Side-chain swaps in a minibinder against a SocA family protein

The target, a SocA family protein: MSETQGILLTKDKFNPQEKEEKKHKEEPHTTDALDVACYFLYQVDREAGDTISPLKLQKLVYYAQAWSLALKDKPLFSEEIQAWVHGPVVYKIWDTYKEYKYSAIPLPSDPLPEFIDDQIEVLDEVWNAYGELSAKRLEQLTHSETPWIKARQGLDAGERSQNVISLDDMKSYYLSLVVEDGEEEQNP

The starting design, a 64-residue minibinder: QRLSEEELEEAEAYFEEEDDEEDEEEAQEYVPRMRRYRDPNSPDGYTQVLANIPESELEELEAQ

Computed backbone of the complex, before any changes:
């Protein structure tokens, strides 16, 4: 069968704003989880044949929240994240995209959501690092990480749950994944 | 939203792929990490980037 998983990360189709709008969010700067999901759907390089499944979308949204908490001490959205067997899930995102099952989610008809610069930094970092990983690999990562594990404390490995993943656990864990003094990935 | 146990079973089934042929190529695993680099041109003296690194490289970095 096919074994190739072409991950082509291109990010050139995003046309930045040319002017400010009067209608922008002031305070608080929390968005909707569906807006985060939509942002990632726009990043998929569909002309290269890349796709995104509902499972992968859920993991990207989870990691966006996780790294926003770790790096900015602010959530991207207020919806809870639940510890399902297949990893972290935002129910509203599942309910919105469930018709696609394990198939590719098409480009949404909604316009690209607006975010402030601090949020875009997190979203783009998450896309660049996690977006190239398969849904299965992302699920494996979440299964080995404290926030999901702790939310399922006391459950059998295959036991289903909607237990809520702690935002404090997410912030603490992903902050612990910062590595200082990188080797030589960076050349001035 | 709360689902009945049966509803949750059906919802989870969307994530259970049929078996396929991906089990042959697990030679090396990559893990995302926030890497912080010294950068005297930055106001904070460093920059950082979220990057996938091989687990073998991570072991070397943590051994420092």
């Amino acid at each position: 069968m096919s074994e190739t998983q072409g991950i082509l990360l291109t990010k050139d189709k995003f046309n930045p704003q040319e002017k400010e709008e009067k209608k922008h969010k002031e305070e608080p700067h929390t968005t909707d989880a569906l807006d985060v999901a939509c942002y990632f759907l726009y990043q998929v390089d569909r002309e290269a044949g890349d796709t995104i499944s509902p499972l992968k979308l859920q993991k990207l949204v989870y990691y966006a929240q996780a790294w926003s908490l770790a790096l900015k001490d602010k959530p991207l959205f207020s919806e809870e994240i639940q510890a399902w067997v297949h990893g972290p899930v935002v129910y509203k995102i599942w309910d919105t995209y469930k018709e696609y099952k394990y198939s590719a989610i098409p480009l949404p008809s909604d316009p690209l959501p607006e975010f402030i610069d601090d949020q875009i930094e997190v979203l783009d970092e998450v896309w660049n690092a996690y977006g190239e990983l398969s849904a299965k690999r992302l699920e494996q990562l979440t299964h080995s990480e404290t926030p999901w594990i702790k939310a399922r404390q006391g459950l059998d490995a295959g036991e289903r749950s909607q237990n809520v993943i702690s935002l404090d656990d997410m912030k603490s864990y992903y902050l612990s994944l910062v590595v200082e003094d990188g080797e030589e990935e960076q050349n001035p | 939203q709360r689902l009945s146990e049966e509803e949750l079973e059906e919802a989870e089934a969307y994530f259970e792929e049929e078996d396929d042929e991906e089990d042959e190529e697990e030679a090396q695993e990559y893990v995302p990490r926030m890497r912080r680099y010294r950068d005297p041109n930055s106001p904070d003296g460093y920059t950082q980037v979220l990057a996938n690194i091989p687990e073998s490289e991570l072991e070397e970095l943590e051994a420092q």

The site had two main parts. The binder's first helix lay against an aromatic surface formed by target W84, H86 and W94, with target R160 alongside. The binder's first strand paired with the target backbone from L177 to D181, while its second strand covered target W67, A129 and Y130. Binding was never measured; all structures and outcomes here were computed.

In the first variant, L8A/F15W left the design a weaker predicted binder. Both positions lay in the first helix, where L8 had rested against target W84 and R160 to Q162, and F15 among target P54, L55, W84, H86, V89 and W94. The variant could not be placed reliably on the target. Alanine may have left a gap, or tryptophan may have crowded its neighbours.

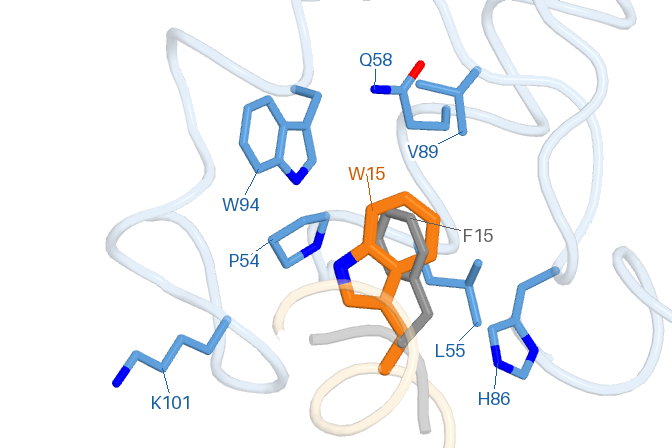
Binder F15W near target P54, L55, H86 and W94, with the old side chain gray, the new one orange and target residues blue. Here and below, any dashes link polar atoms that lie close in one sampled model; the discussion ignores those that don't recur across predictions.

After R35S, the binder was predicted to hold the target far more loosely than the starting design did. R35, in the first strand, had only grazed target V179, yet the serine variant had no dependable binding arrangement. So faint a contact did not explain the loss.

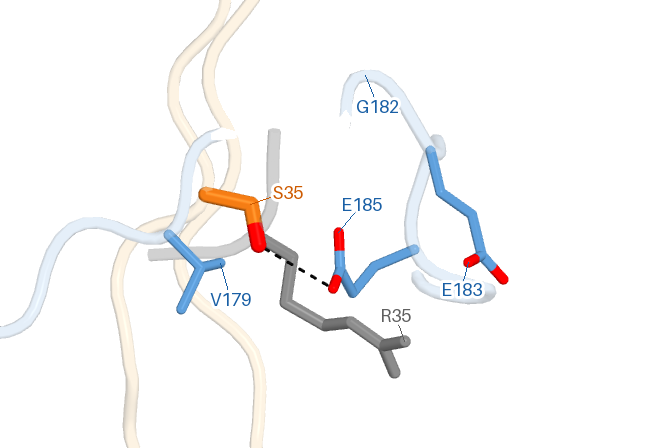
Binder R35S near target V179, G182, E183 and E185.

With P32E engineered into the starting design, the target was expected to find it a far looser partner. P32, in the first strand, had sat against target Y130 and L141, and no convincing complex emerged with glutamate. A charge was probably costly against these largely nonpolar side chains, and proline's restraint on the backbone was also gone.

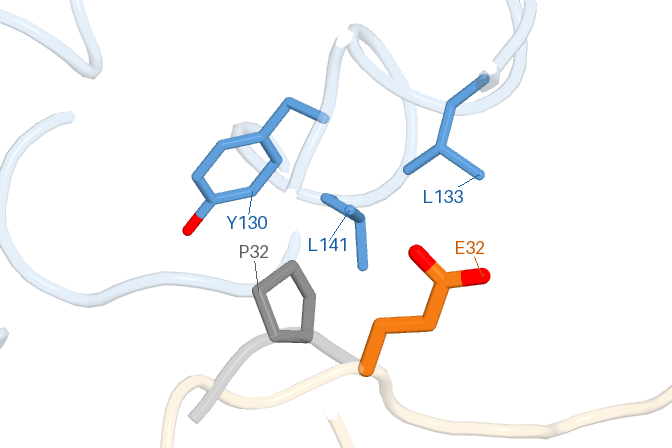
Binder P32E near target Y130, L133 and L141.

L50Y made for a weaker predicted binder than the start. From the second strand, L50 had nestled among target W67, E125, V126, A129 and Y130, its backbone hydrogen-bonded to E125. The variant's placement was uncertain, but tyrosine's rigid ring and polar tip may have fitted poorly in a space that suited leucine.

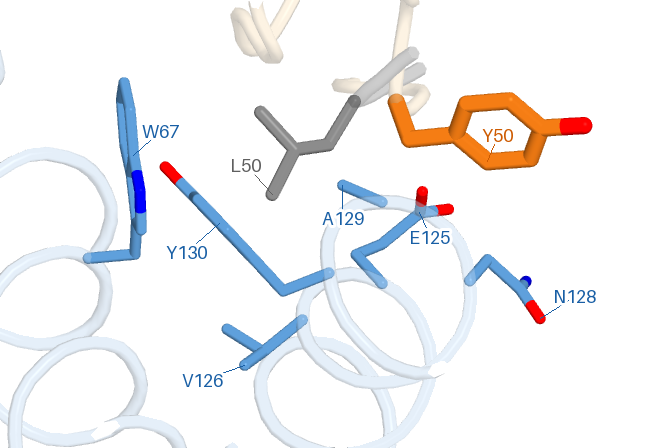
Binder L50Y near target W67, E125, A129 and Y130.

After N52F, the modelled binder held on more tightly than the starting design. In the second strand, N52 had hydrogen-bonded to target E132 and the backbone of target A129. Phenylalanine instead lay against target A129, Y130, L133 and L141. Covering this hydrophobic patch apparently outweighed losing those bonds and a salt bridge between binder E29 and target R137. This variant became the best design so far and the base for the next swaps.

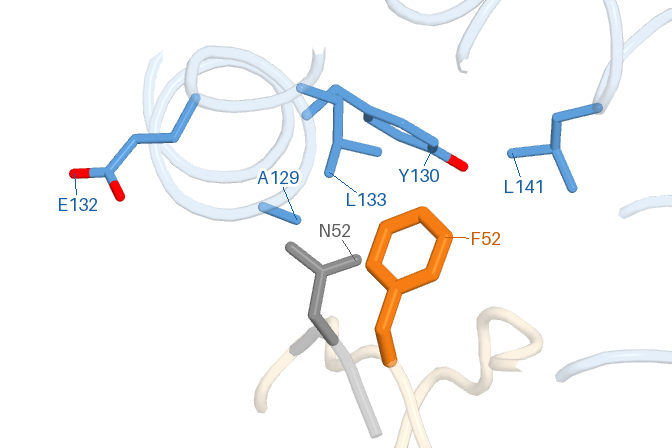
Binder N52F near target A129, Y130, L133 and L141.

Adding E9D/Q48G was predicted to give the target a far looser partner. In the first helix, D9 kept the salt bridge that E9 had made with target R160. In the second strand, Q48 had brushed target L71, E121 and E125, and glycine brushed only E125. These contacts explained little, though flexible glycine may have destabilized the strand.

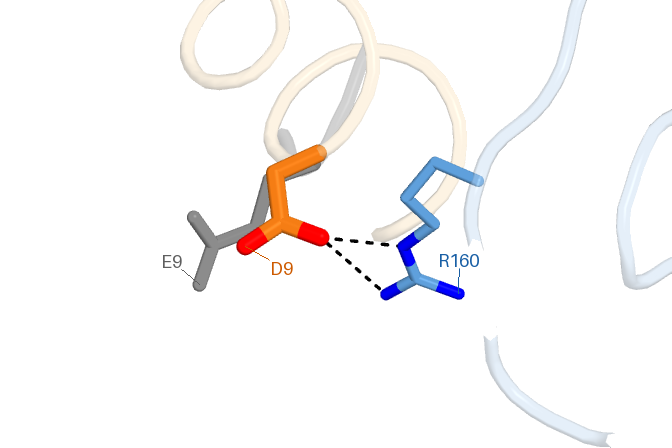
Binder E9D near target R160.

M34L left the binder far weaker, by prediction, than the best design so far. Like methionine, leucine reached from the first strand to target W67, L71 and V178. However, its backbone hydrogen-bonded only to target V179 and no longer to L177, and binder Y30 lost its bond to target R137. Leucine's branched shape probably disturbed a strand alignment that the slender methionine allowed.

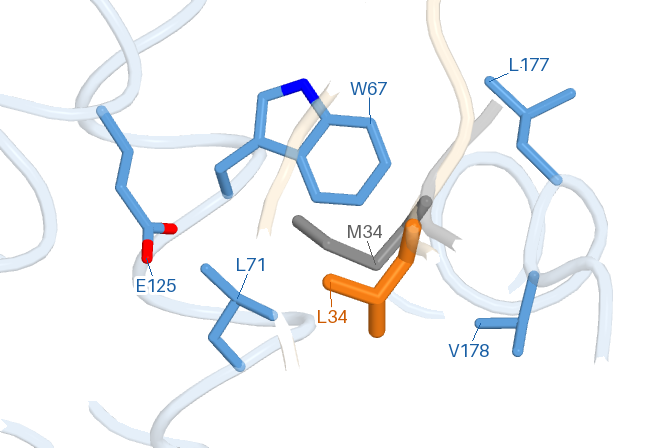
Binder M34L near target W67, L71, L177 and V178.

After Y37M/Q48E, the computed hold on the target was much looser than that of the best design so far. Y37, in the first strand, had leaned on target D181, while binder Q48 lay near target E121 and E125. No trustworthy arrangement was found for the variant. Losing the ring or adding negative charge beside an acidic surface could each have contributed.

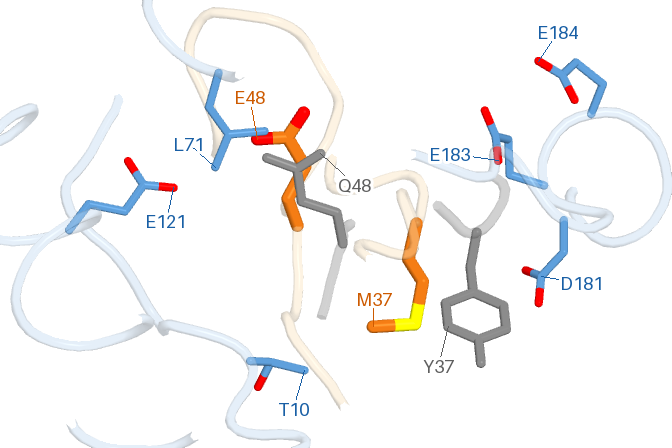
Binder Y37M/Q48E near target L71, E121, D181 and E184.

With E16A built in, the target was expected to find the binder a tighter partner. E16, in the first helix, had pressed against target H86, which alanine scarcely reached. Elsewhere, binder E5 gained a salt bridge to target R160, and binder Q1 regained contact with target Y91. Alanine favors helices and may have steadied this very acidic one. The swap joined N52F in the best design so far.

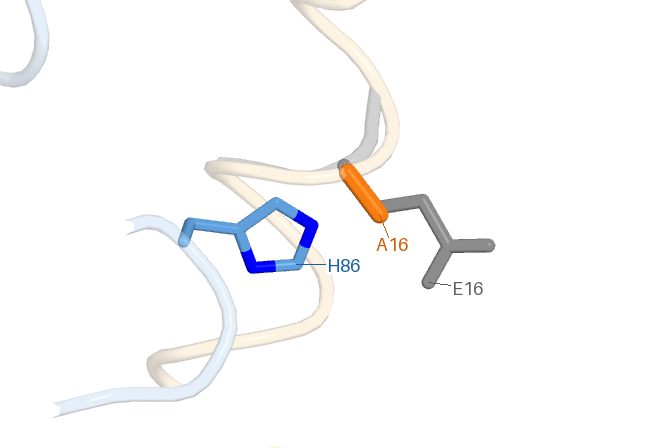
Binder E16A near target H86.

L8V/F15Y left that design a far weaker predicted binder. Binder L8 had contacted target W84 and R160 to Q162, and binder F15 target P54, L55, W84 and H86; the new contacts could not be established. Valine is shorter and less suited to helices, while tyrosine brings a hydroxyl that is costly to bury. Either could have been responsible.

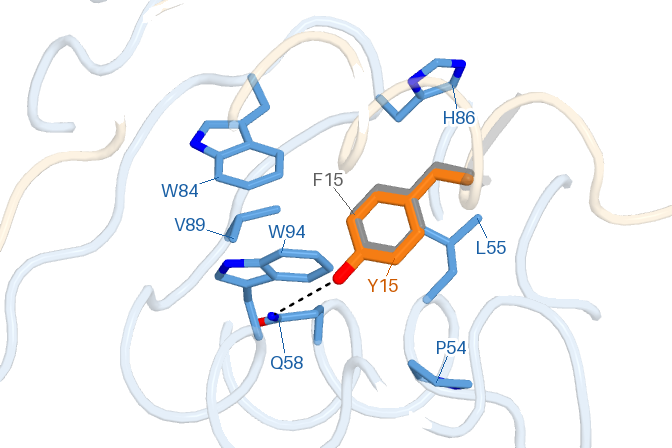
Binder F15Y near target P54, L55, W84 and H86.

After F15P/A16Q, the binder was predicted to grip far more loosely than the best design so far. The swaps removed the ring that lay against target P54, L55, W84 and H86 and put a longer side chain back beside H86. No reliable complex resulted. Proline, which cannot donate a backbone hydrogen bond, may also have broken the first helix, though it was not tested alone.

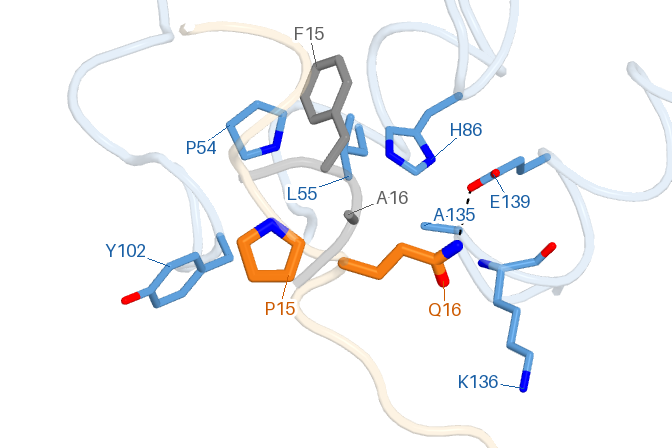
Binder F15P/A16Q near target P54, L55, H86 and K136.

Engineering in P32A/R33Y gave the target a far looser predicted partner. In the first strand, P32 had touched target L141, whereas alanine met target W67. Binder R33 had spanned target L177 and V179, whereas tyrosine reached only V179. The binder shifted and lost hydrogen bonds to target R137 and Q162, suggesting that the original pair helped to position it.

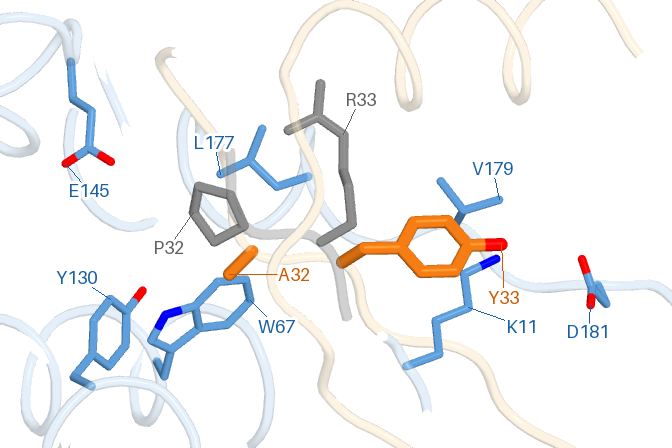
Binder P32A/R33Y near target W67, Y130, L177 and V179.

Y14L/D20L left the design a stronger predicted binder. In the first helix, L14 contacted target K101 as tyrosine had. In the following loop, D20 had hardly reached target K136, but leucine settled against target K136, R137 and Q140, plausibly using the nonpolar stems of those long side chains. Binder E24 also gained a hydrogen bond to the backbone of target S134. Neither swap was tested alone, and both were carried into the best design so far.

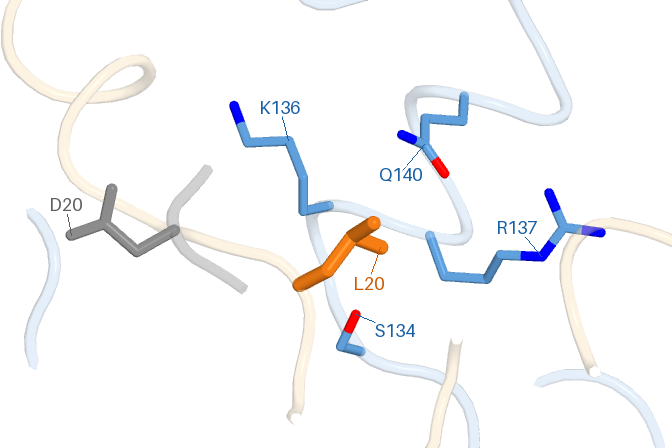
Binder D20L near target K136, R137 and Q140, with the old binder superimposed on the new arrangement.

After E24D, the modelled binder held on about as tightly as the best design so far. From the second helix, E24 had hydrogen-bonded to both the side chain and backbone of target S134 and rested against target R137. The shorter aspartate kept only the side-chain bond, and binder L20 lost touch with R137. The lost contacts seemed to matter little, and E24 was retained.

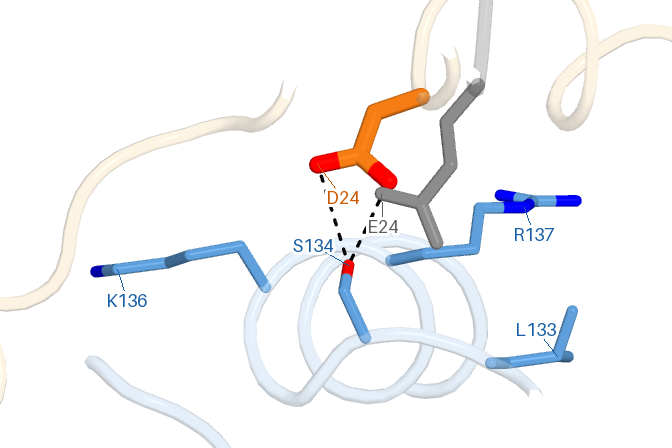
Binder E24D near target S134 and R137.

With E9F/R33D introduced, the target was expected to find the binder a much looser partner. In the first helix, F9 lay against target R160 as glutamate had. In the first strand, D33 lost arginine's contacts with target L177 and V179 and made no lasting replacements, and the binder moved on the target. Aspartate was perhaps too short and polar for that surface, although E9F could have shared the blame.

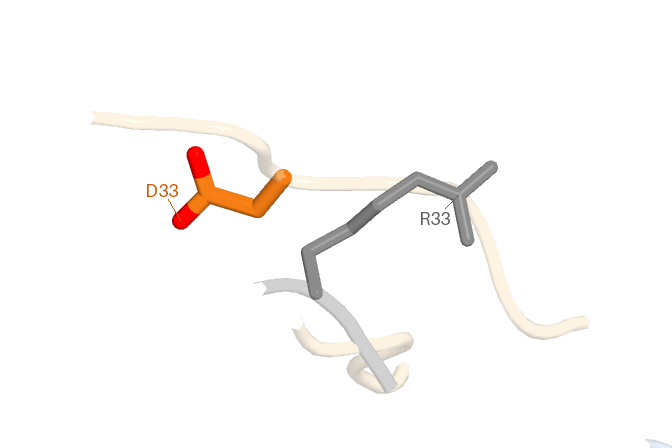
Binder R33D, with the old binder superimposed on the new arrangement and no target residue near enough to show.

The best design overall carried Y14L/E16A/D20L/N52F and was predicted to bind far more strongly than the start.

Its sequence: QRLSEEELEEAEALFAEEDLEEDEEEAQEYVPRMRRYRDPNSPDGYTQVLAFIPESELEELEAQ

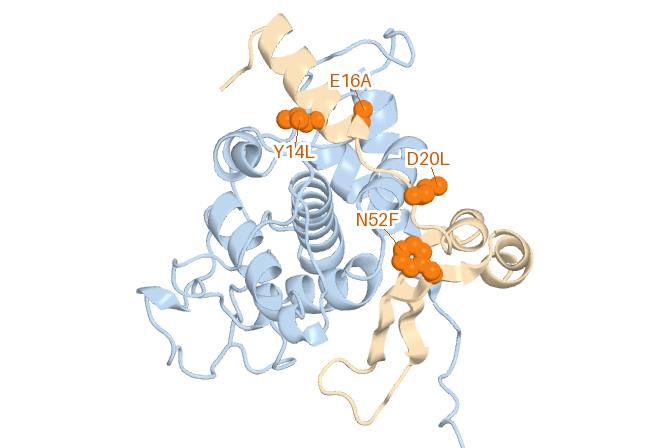
The final complex, with the target pale blue, the binder pale orange and side chains that differ from the start as orange spheres.

For this target, the predictions favored a helix presenting L8 and F15 to the surface around target W84, with binder E12 hydrogen-bonding to target V85 and H86 and a small alanine at binder position 16. Leucines at binder positions 14 and 20 were favored as a pair. Along target L177 to D181, the preferred strand kept rigid P32, long R33 and R35, and unbranched M34. The second strand did best with hydrophobic side chains: leucine at 50 against target W67, and phenylalanine at 52 over target Y130, L133 and L141.

The predictions argued against glutamate at binder position 32, leucine at 34, serine at 35 and tyrosine at 50. Variants that replaced binder L8, E9, F15, R33, Y37 or Q48 also fared poorly, though each included another swap. Even conservative swaps, or swaps at positions with little target contact, could carry a large predicted cost.